# A minibinder for a Sel1 repeat family protein

The target is a Sel1 repeat family protein from Mortierellaceae.

Target sequence: MEWYLKAASQGCAAAQINIGVLYEQGHGVPQDYAQAADWYFRAARHGLVDAQHNIGVFFELGQGLPQDYSKAMEWYQKAAEKGHLGSRERLVALKEQGHGVRKDTKKQGILRRFFN

Starting minibinder: DPAASGTPAERRRRLEAAQRRLRRALASDADELVRAALAFVDAWYAADPATFTPDRELLERVLDRLSDDQLDEILARQDEHQ

Modelled complex:
């Protein structure tokens, strides 16, 4: 844990996702899906594909994030565009169940009202 | 609206506090995150935007964590201030 925290404070995305995994599994820390999600979001902002996939899983299952298949598919699509095969498989499965990817227009509309 | 009461300086202090609440809520459950976001919207529209620039990166992090239904709640609250 301590070595990951030092690297993560310096912006190391691999350390950030590893901390997220420790919280998700409760290894060396009490299990905490919300903390795991926070660390996965930090890693995903650095473009780490596995973190983008894990965020998709959290939305799909409602772990630490509200369950939302459309949000899950948005994150899976980000990872799949970078070659993540597991995310592509989840996208196909969710589309076969009747779910759709939504564009990020709501987020941009909200932000525009604060910054325009 | 409690966010709109008081002097301009008091309204700015409430907006700054609402932004700090948002920052803390990133590690909280989704219910607290959406409550903190709605409080921030109310405080933003009650204050003078010329005196405060929101933390864009923080707002993006917050909105990334919310469901589509929760984003609709934020949009509806913004529309109420129109």
């Amino acid at each position: 844990m301590e070595w990951y925290l030092k690297a993560a404070s310096q912006g190391c995305a691999a350390a950030q996702i590893n901390i997220g995994v420790l919280y998700e599994q409760g290894h060396g820390v009490p299990q905490d899906y919300a903390q795991a999600a926070d660390w996965y979001f930090r890693a995903a902002r650095h473009g780490l594909v596995d973190a983008q996939h894990n965020i998709g899983v959290f939305f799909e299952l409602g772990q630490g994030l509200p369950q939302d298949y459309s949000k899950a598919m948005e994150w899976y699509q980000k990872a799949a565009e970078k070659g993540h095969l597991g995310s592509r498989e989840r996208l196909v499965a969710l589309k076969e169940q009747g779910h759709g990817v939504r564009k990020d227009t709501k987020k941009q509309g909200i932000l525009r009202r604060f910054f325009n | 609206d409690p966010a709109a009461s008081g002097t301009p300086a008091e309204r700015r202090r409430r907006l700054e506090a609402a932004q700090r609440r948002l920052r803390r809520a990133l590690a909280s459950d989704a219910d607290e995150l959406v409550r903190a976001a709605l409080a921030f919207v109310d405080a933003w529209y009650a204050a003078d935007p010329a005196t405060f620039t929101p933390d864009r990166e923080l707002l993006e992090r917050v909105l990334d964590r919310l469901s589509d239904d929760q984003l609709d709640e934020i949009l509806a609250r913004q529309d109420e201030h129109q």

All structures and binding effects here are model predictions, and experiments might show something different.

## Around target D68, F114 and R45

The first variant, D68N, leaves predicted affinity unchanged from the starting design, which remains the reference, the best design so far. At the start of binder helix 4, the aspartate forms a salt bridge with target R102 but lies near the acidic target D68 and E74. Asparagine keeps a backbone hydrogen bond to target D68 and rests against target K71. Removing the charge may give up about as much attraction as repulsion.

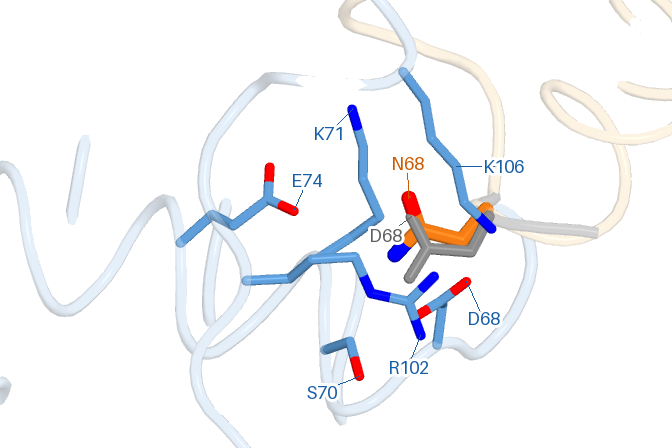
Binder D68N near target D68, K71, E74 and R102, with the old side chain gray, the new one orange and target residues blue. Each close-up shows one of several predicted models, with close polar atoms joined by dashes; only those that persist from model to model count as bonds in the text.

F40L, in helix 2, also has a neutral predicted effect and is not kept. Leucine only grazes target F114, where phenylalanine sat against it, but binder V41 now reaches that ring and may compensate.

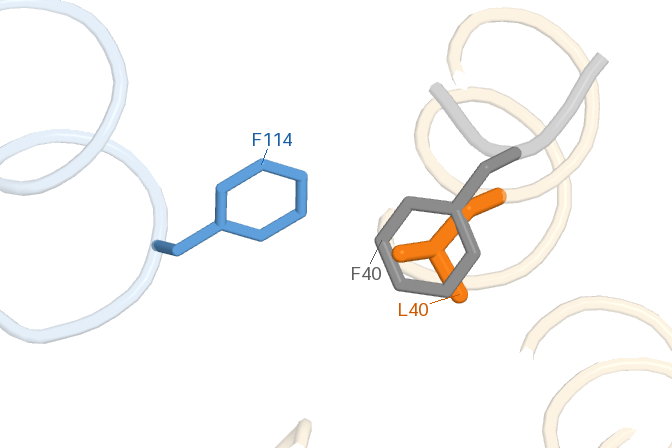
Binder F40L beside target F114.

R61D together with D68N is predicted to improve binding, and this variant becomes the reference. In helix 3, binder R61 pairs with target D38 but crowds the positive target R42 and R45. Aspartate turns the encounter with R45 into a salt bridge, while binder N68 adds a hydrogen bond to target S70. Since D68N alone is neutral, the charge reversal probably drives the gain, though the two may cooperate.

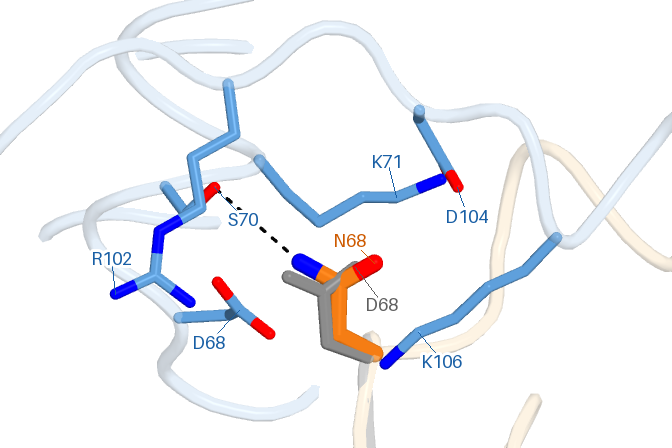
Binder D68N, one of the two mutations, near target D68, S70, K71 and R102.

## Helix 3, helix 4 and the loop between them

Combining D69Y and L75R in helix 4 brings a large predicted loss. The model no longer places the binder reliably, so the new contacts are unknown. In the reference, binder D69 hardly meets the target, while L75 lies against target K106 and I110. An arginine beside that lysine could be unfavorable, but either mutation might be responsible.

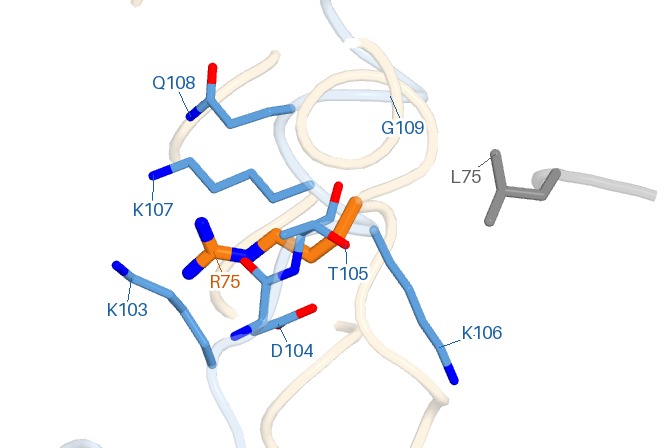
Binder L75R near target K103 to G109, with the variant overlaid on the reference pose.

L66A, in the loop after helix 3, ranks level with the reference and is set aside. This position hydrogen-bonds to target K71 through the backbone, which alanine does equally well. The leucine side chain appears dispensable.

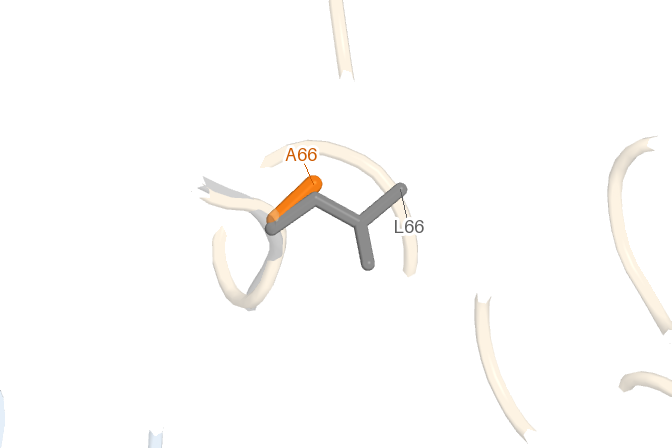
Binder L66A, with no target residue close enough to show.

With E57D, predicted affinity again holds steady, and the reference stays. The shorter acid in helix 3 loses the glutamate's salt bridge to target R45. Binder E60 gains one with target K107, which may offset the loss.

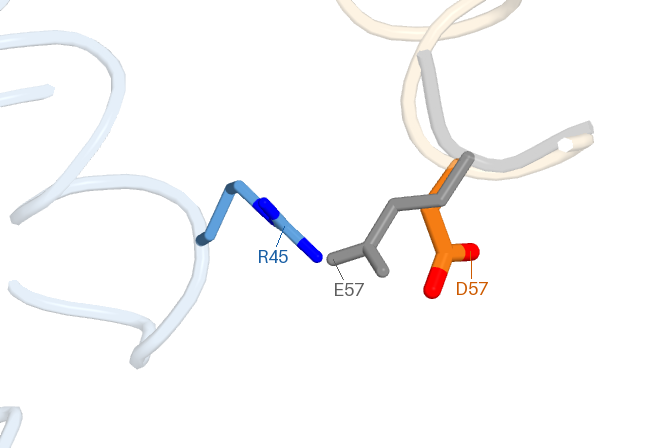
Binder E57D and target R45.

D64W is predicted to impair binding. This helix 3 aspartate forms a salt bridge with target K107, makes a backbone hydrogen bond to target K71 and touches target W75. Tryptophan gives these up and leans on target K78 instead. A small acid seems better suited to this spot between lysines than a large neutral ring.

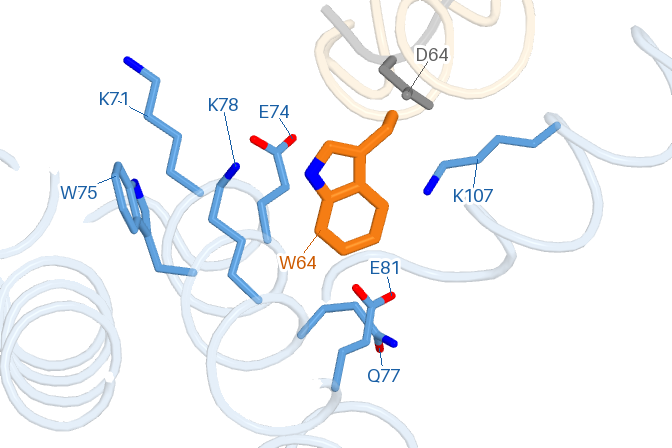
Binder D64W among target K71, W75, K78 and K107.

The pair L63F and D69M ranks far worse, and yields no dependable model of the complex. Binder L63, in helix 3, normally nestles among target K107, I110 and L111, where phenylalanine might be too bulky. With the peripheral D69 also replaced, however, the loss cannot be assigned to either position.

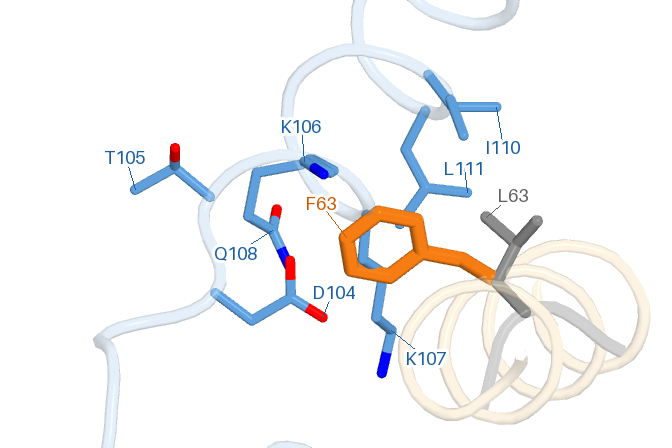
Binder L63F near target K107, I110 and L111, with the variant overlaid on the reference pose.

L75M makes no appreciable difference to predicted affinity and is not adopted. Methionine covers target K106 and I110 just as leucine does, suggesting that either flexible or branched hydrocarbon-rich side chains can serve here.

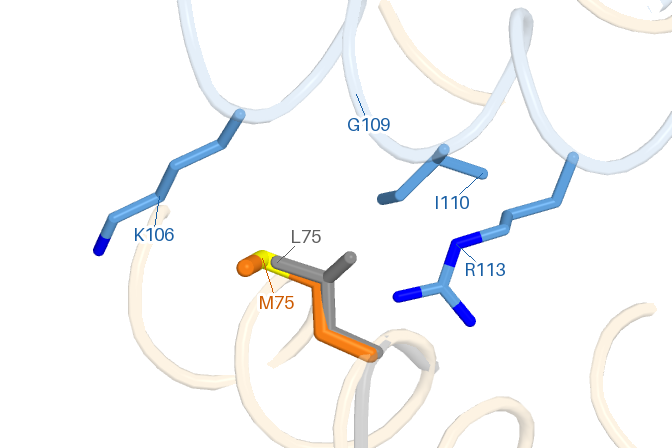
Binder L75M beside target K106, G109, I110 and R113.

For L66K with D72E, the predicted effect is negative. Binder E72, in helix 4, preserves the salt bridge to target K106, whereas binder K66 loses the backbone hydrogen bond to target K71. Alanine kept that bond, so the added positive charge may be unsettling the loop, though a cost from D72E is not excluded.

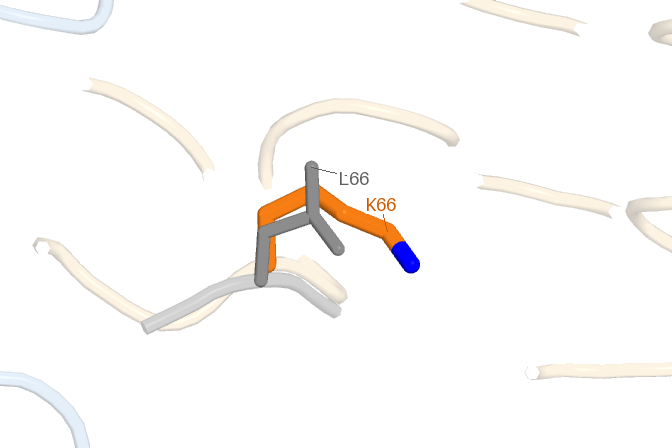
Binder L66K, with no target residue near enough to draw.

## Both ends of helix 3

R56A, at the start of helix 3, ranks about the same, leaving the reference in place. Alanine still touches target F115, so the arginine's length and charge seem to add little.

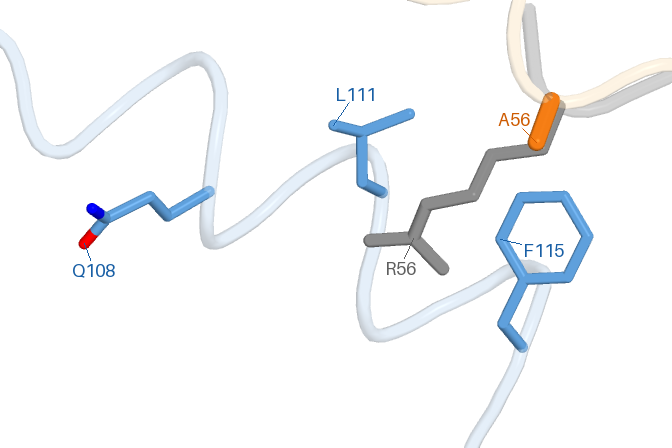
Binder R56A near target Q108, L111 and F115.

Predicted affinity is much lower when R56Y is paired with S67F. In the reference, binder R56 meets target F115, and the small loop residue S67 fits against target P66 and D68. Either new ring could obstruct this close approach, but the model finds no trustworthy arrangement that would tell them apart.

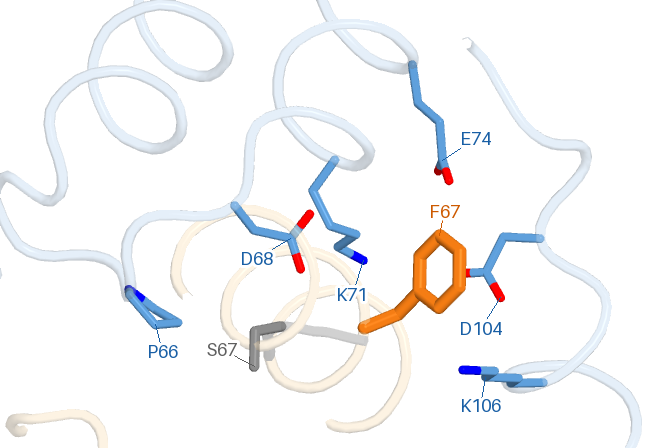
Binder S67F near target P66, D68 and K71, with the variant overlaid on the reference pose.

D69I alone causes a large predicted loss. The binder's placement becomes uncertain, and the aspartate's faint contact with target D68 does not explain why. Aspartate often stabilizes the first turn of a helix, so it may help shape the start of helix 4. Tyrosine, methionine and isoleucine at this position all accompany the same collapse, which means the earlier losses need not come from L75R or L63F.

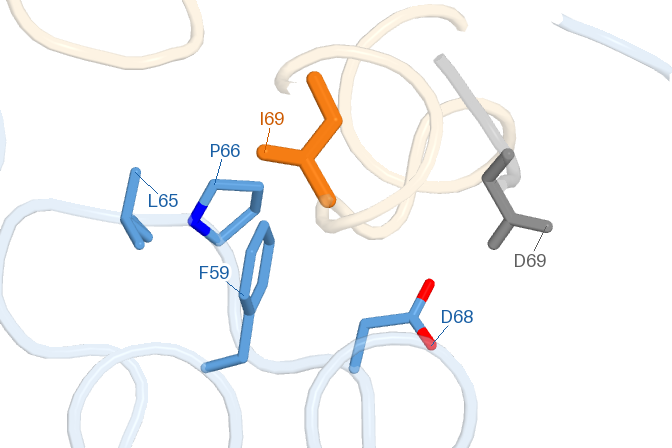
Binder D69I near target F59, L65, P66 and D68, with the variant overlaid on the reference pose.

D55E gives a predicted gain and is carried into the new reference. In the loop before helix 3, aspartate has no lasting contact with the target, and the longer glutamate only brushes target F115. So faint a contact does not account for the improvement.

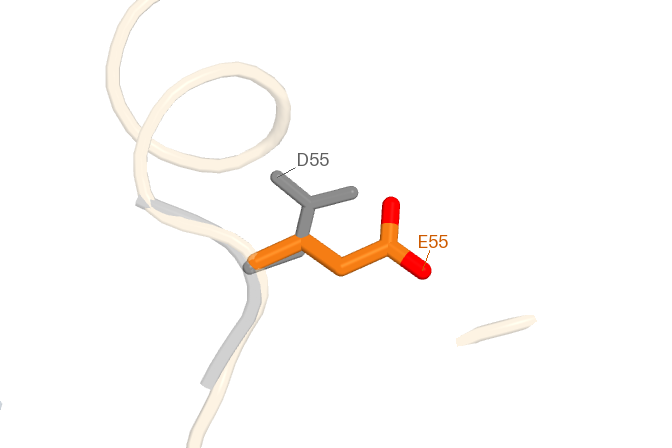
Binder D55E, with no target residue within drawing distance.

R56W ranks far worse than this reference. Tryptophan reaches target L111 and F114 as well as F115, but binder P54 loses F115 and binder L59 loses both phenylalanines. The ring appears to displace its neighbors from the hydrophobic patch. Crowding would also fit the tolerance of alanine and the loss in the tyrosine variant.

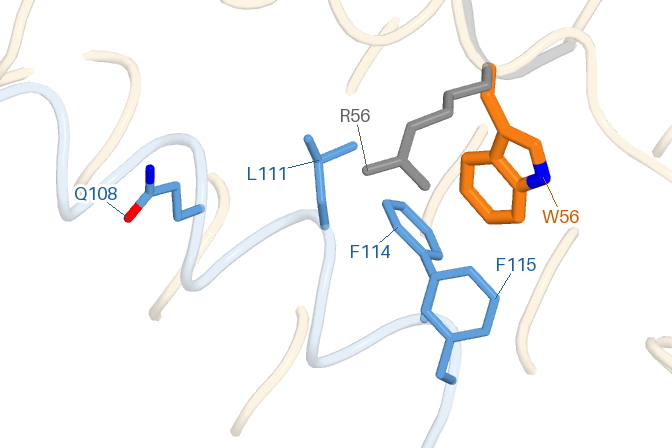
Binder R56W against target L111, F114 and F115.

The predicted effect of R65E is strongly negative. At the end of helix 3, arginine forms a salt bridge with target D38 and lies against target F41 and L65. Glutamate holds none of these contacts, and the binder shifts on the target, probably because an attraction to D38 has become a repulsion. The same direction of charge change that suits position 61, beside target R45, is a poor match here.

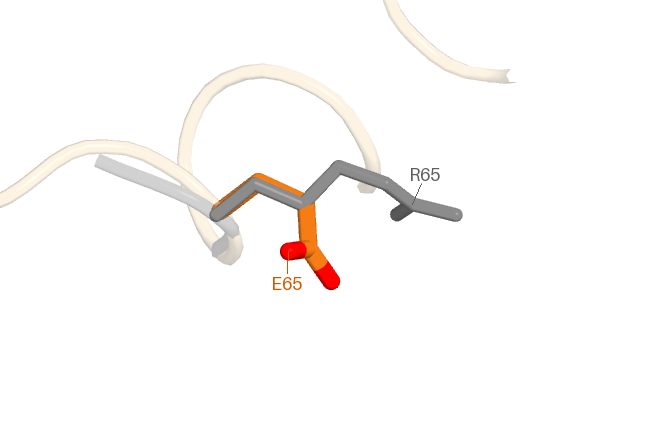
Binder R65E, with the reference binder overlaid on the new pose and no target residue close enough to show.

## Near target D38 and F114

With A27P, predicted affinity is higher, and the reference now includes this proline. Like alanine, it touches target D38 from the loop before helix 2. Binder R65 now also rests against D38, while leaving target L65, and binder D61 settles against target R45. Proline restricts the backbone and may steady the loop next to these salt bridges.

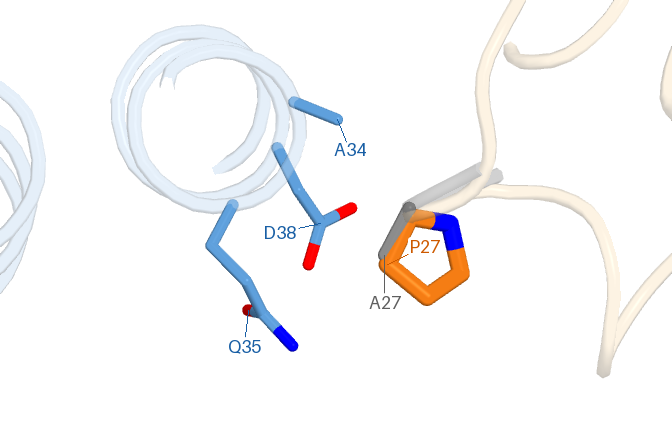
Binder A27P near target A34, Q35 and D38.

W44I with Q78L shows neither a predicted gain nor a loss, and is not kept. In helix 2, isoleucine retains the tryptophan's contact with target F114. In helix 4, leucine gives up a hydrogen bond to the backbone of target I110 but reaches F114. Neighboring contacts rearrange, with binder F40 leaving F114 and binder T53 meeting target F115, apparently to no net effect.

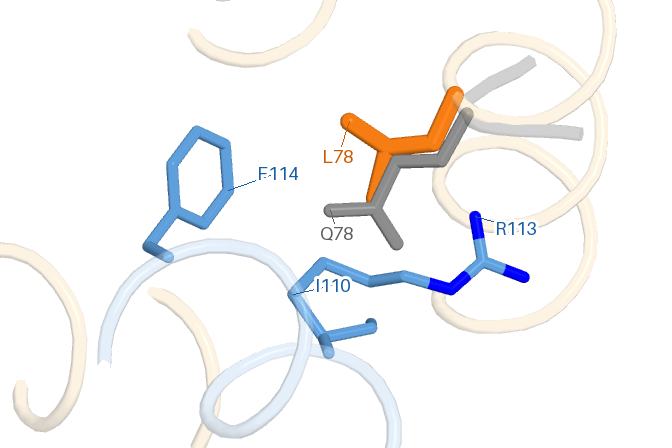
Binder Q78L, in the variant with W44I, beside target I110, R113 and F114.

Q78L on its own also ranks alongside the reference, which stands. Leucine again keeps contact with target I110 and R113 and adds F114. The extra hydrophobic contact may simply balance the lost hydrogen bond.

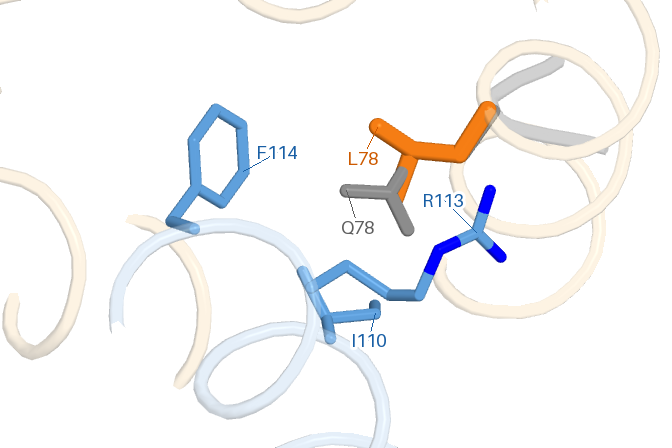
Binder Q78L alone, beside target I110, R113 and F114.

## The interface as a whole

The best design carries A27P, D55E, R61D and D68N. It ranks far better than the starting design, and its interface is predicted with confidence.

Final sequence: DPAASGTPAERRRRLEAAQRRLRRALPSDADELVRAALAFVDAWYAADPATFTPERELLEDVLDRLSNDQLDEILARQDEHQ

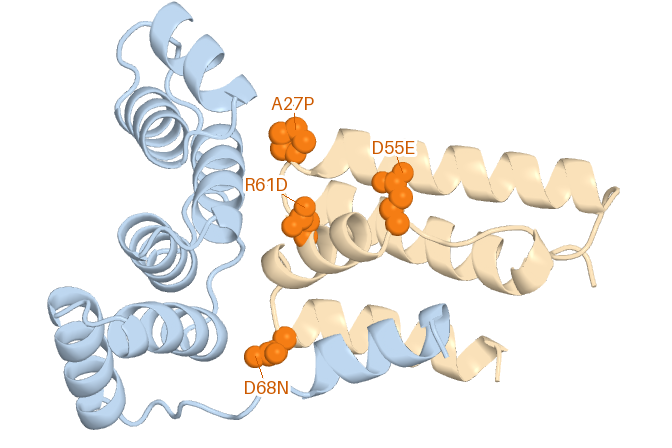
The final complex, with the target pale blue, the binder pale orange and the side chains that differ from the start as orange spheres.

The predictions favor a binder that covers target I110, L111, F114 and F115 with hydrophobic side chains, supplied here by F40, W44, P54, L59, L63, L71, I74 and L75. Modest substitutions at binder positions 40, 44, 75 and 78 are tolerated but bring no predicted gain.

Around that patch, the predictions favor charges matched to their immediate neighbors. Binder position 61 suits an acid facing target R45, position 64 an acid facing target K107, and position 65 an arginine facing target D38. Binder D72 and D79 also pair with target K106 and R113, although their importance is not tested in isolation. At the edges, the model prefers proline at binder position 27 and, for unclear reasons, glutamate at 55.

The changes to avoid, by these predictions, are tryptophan at binder position 56 or 64, an acid at 65, and a hydrophobic replacement for D69, even though that residue scarcely meets the target.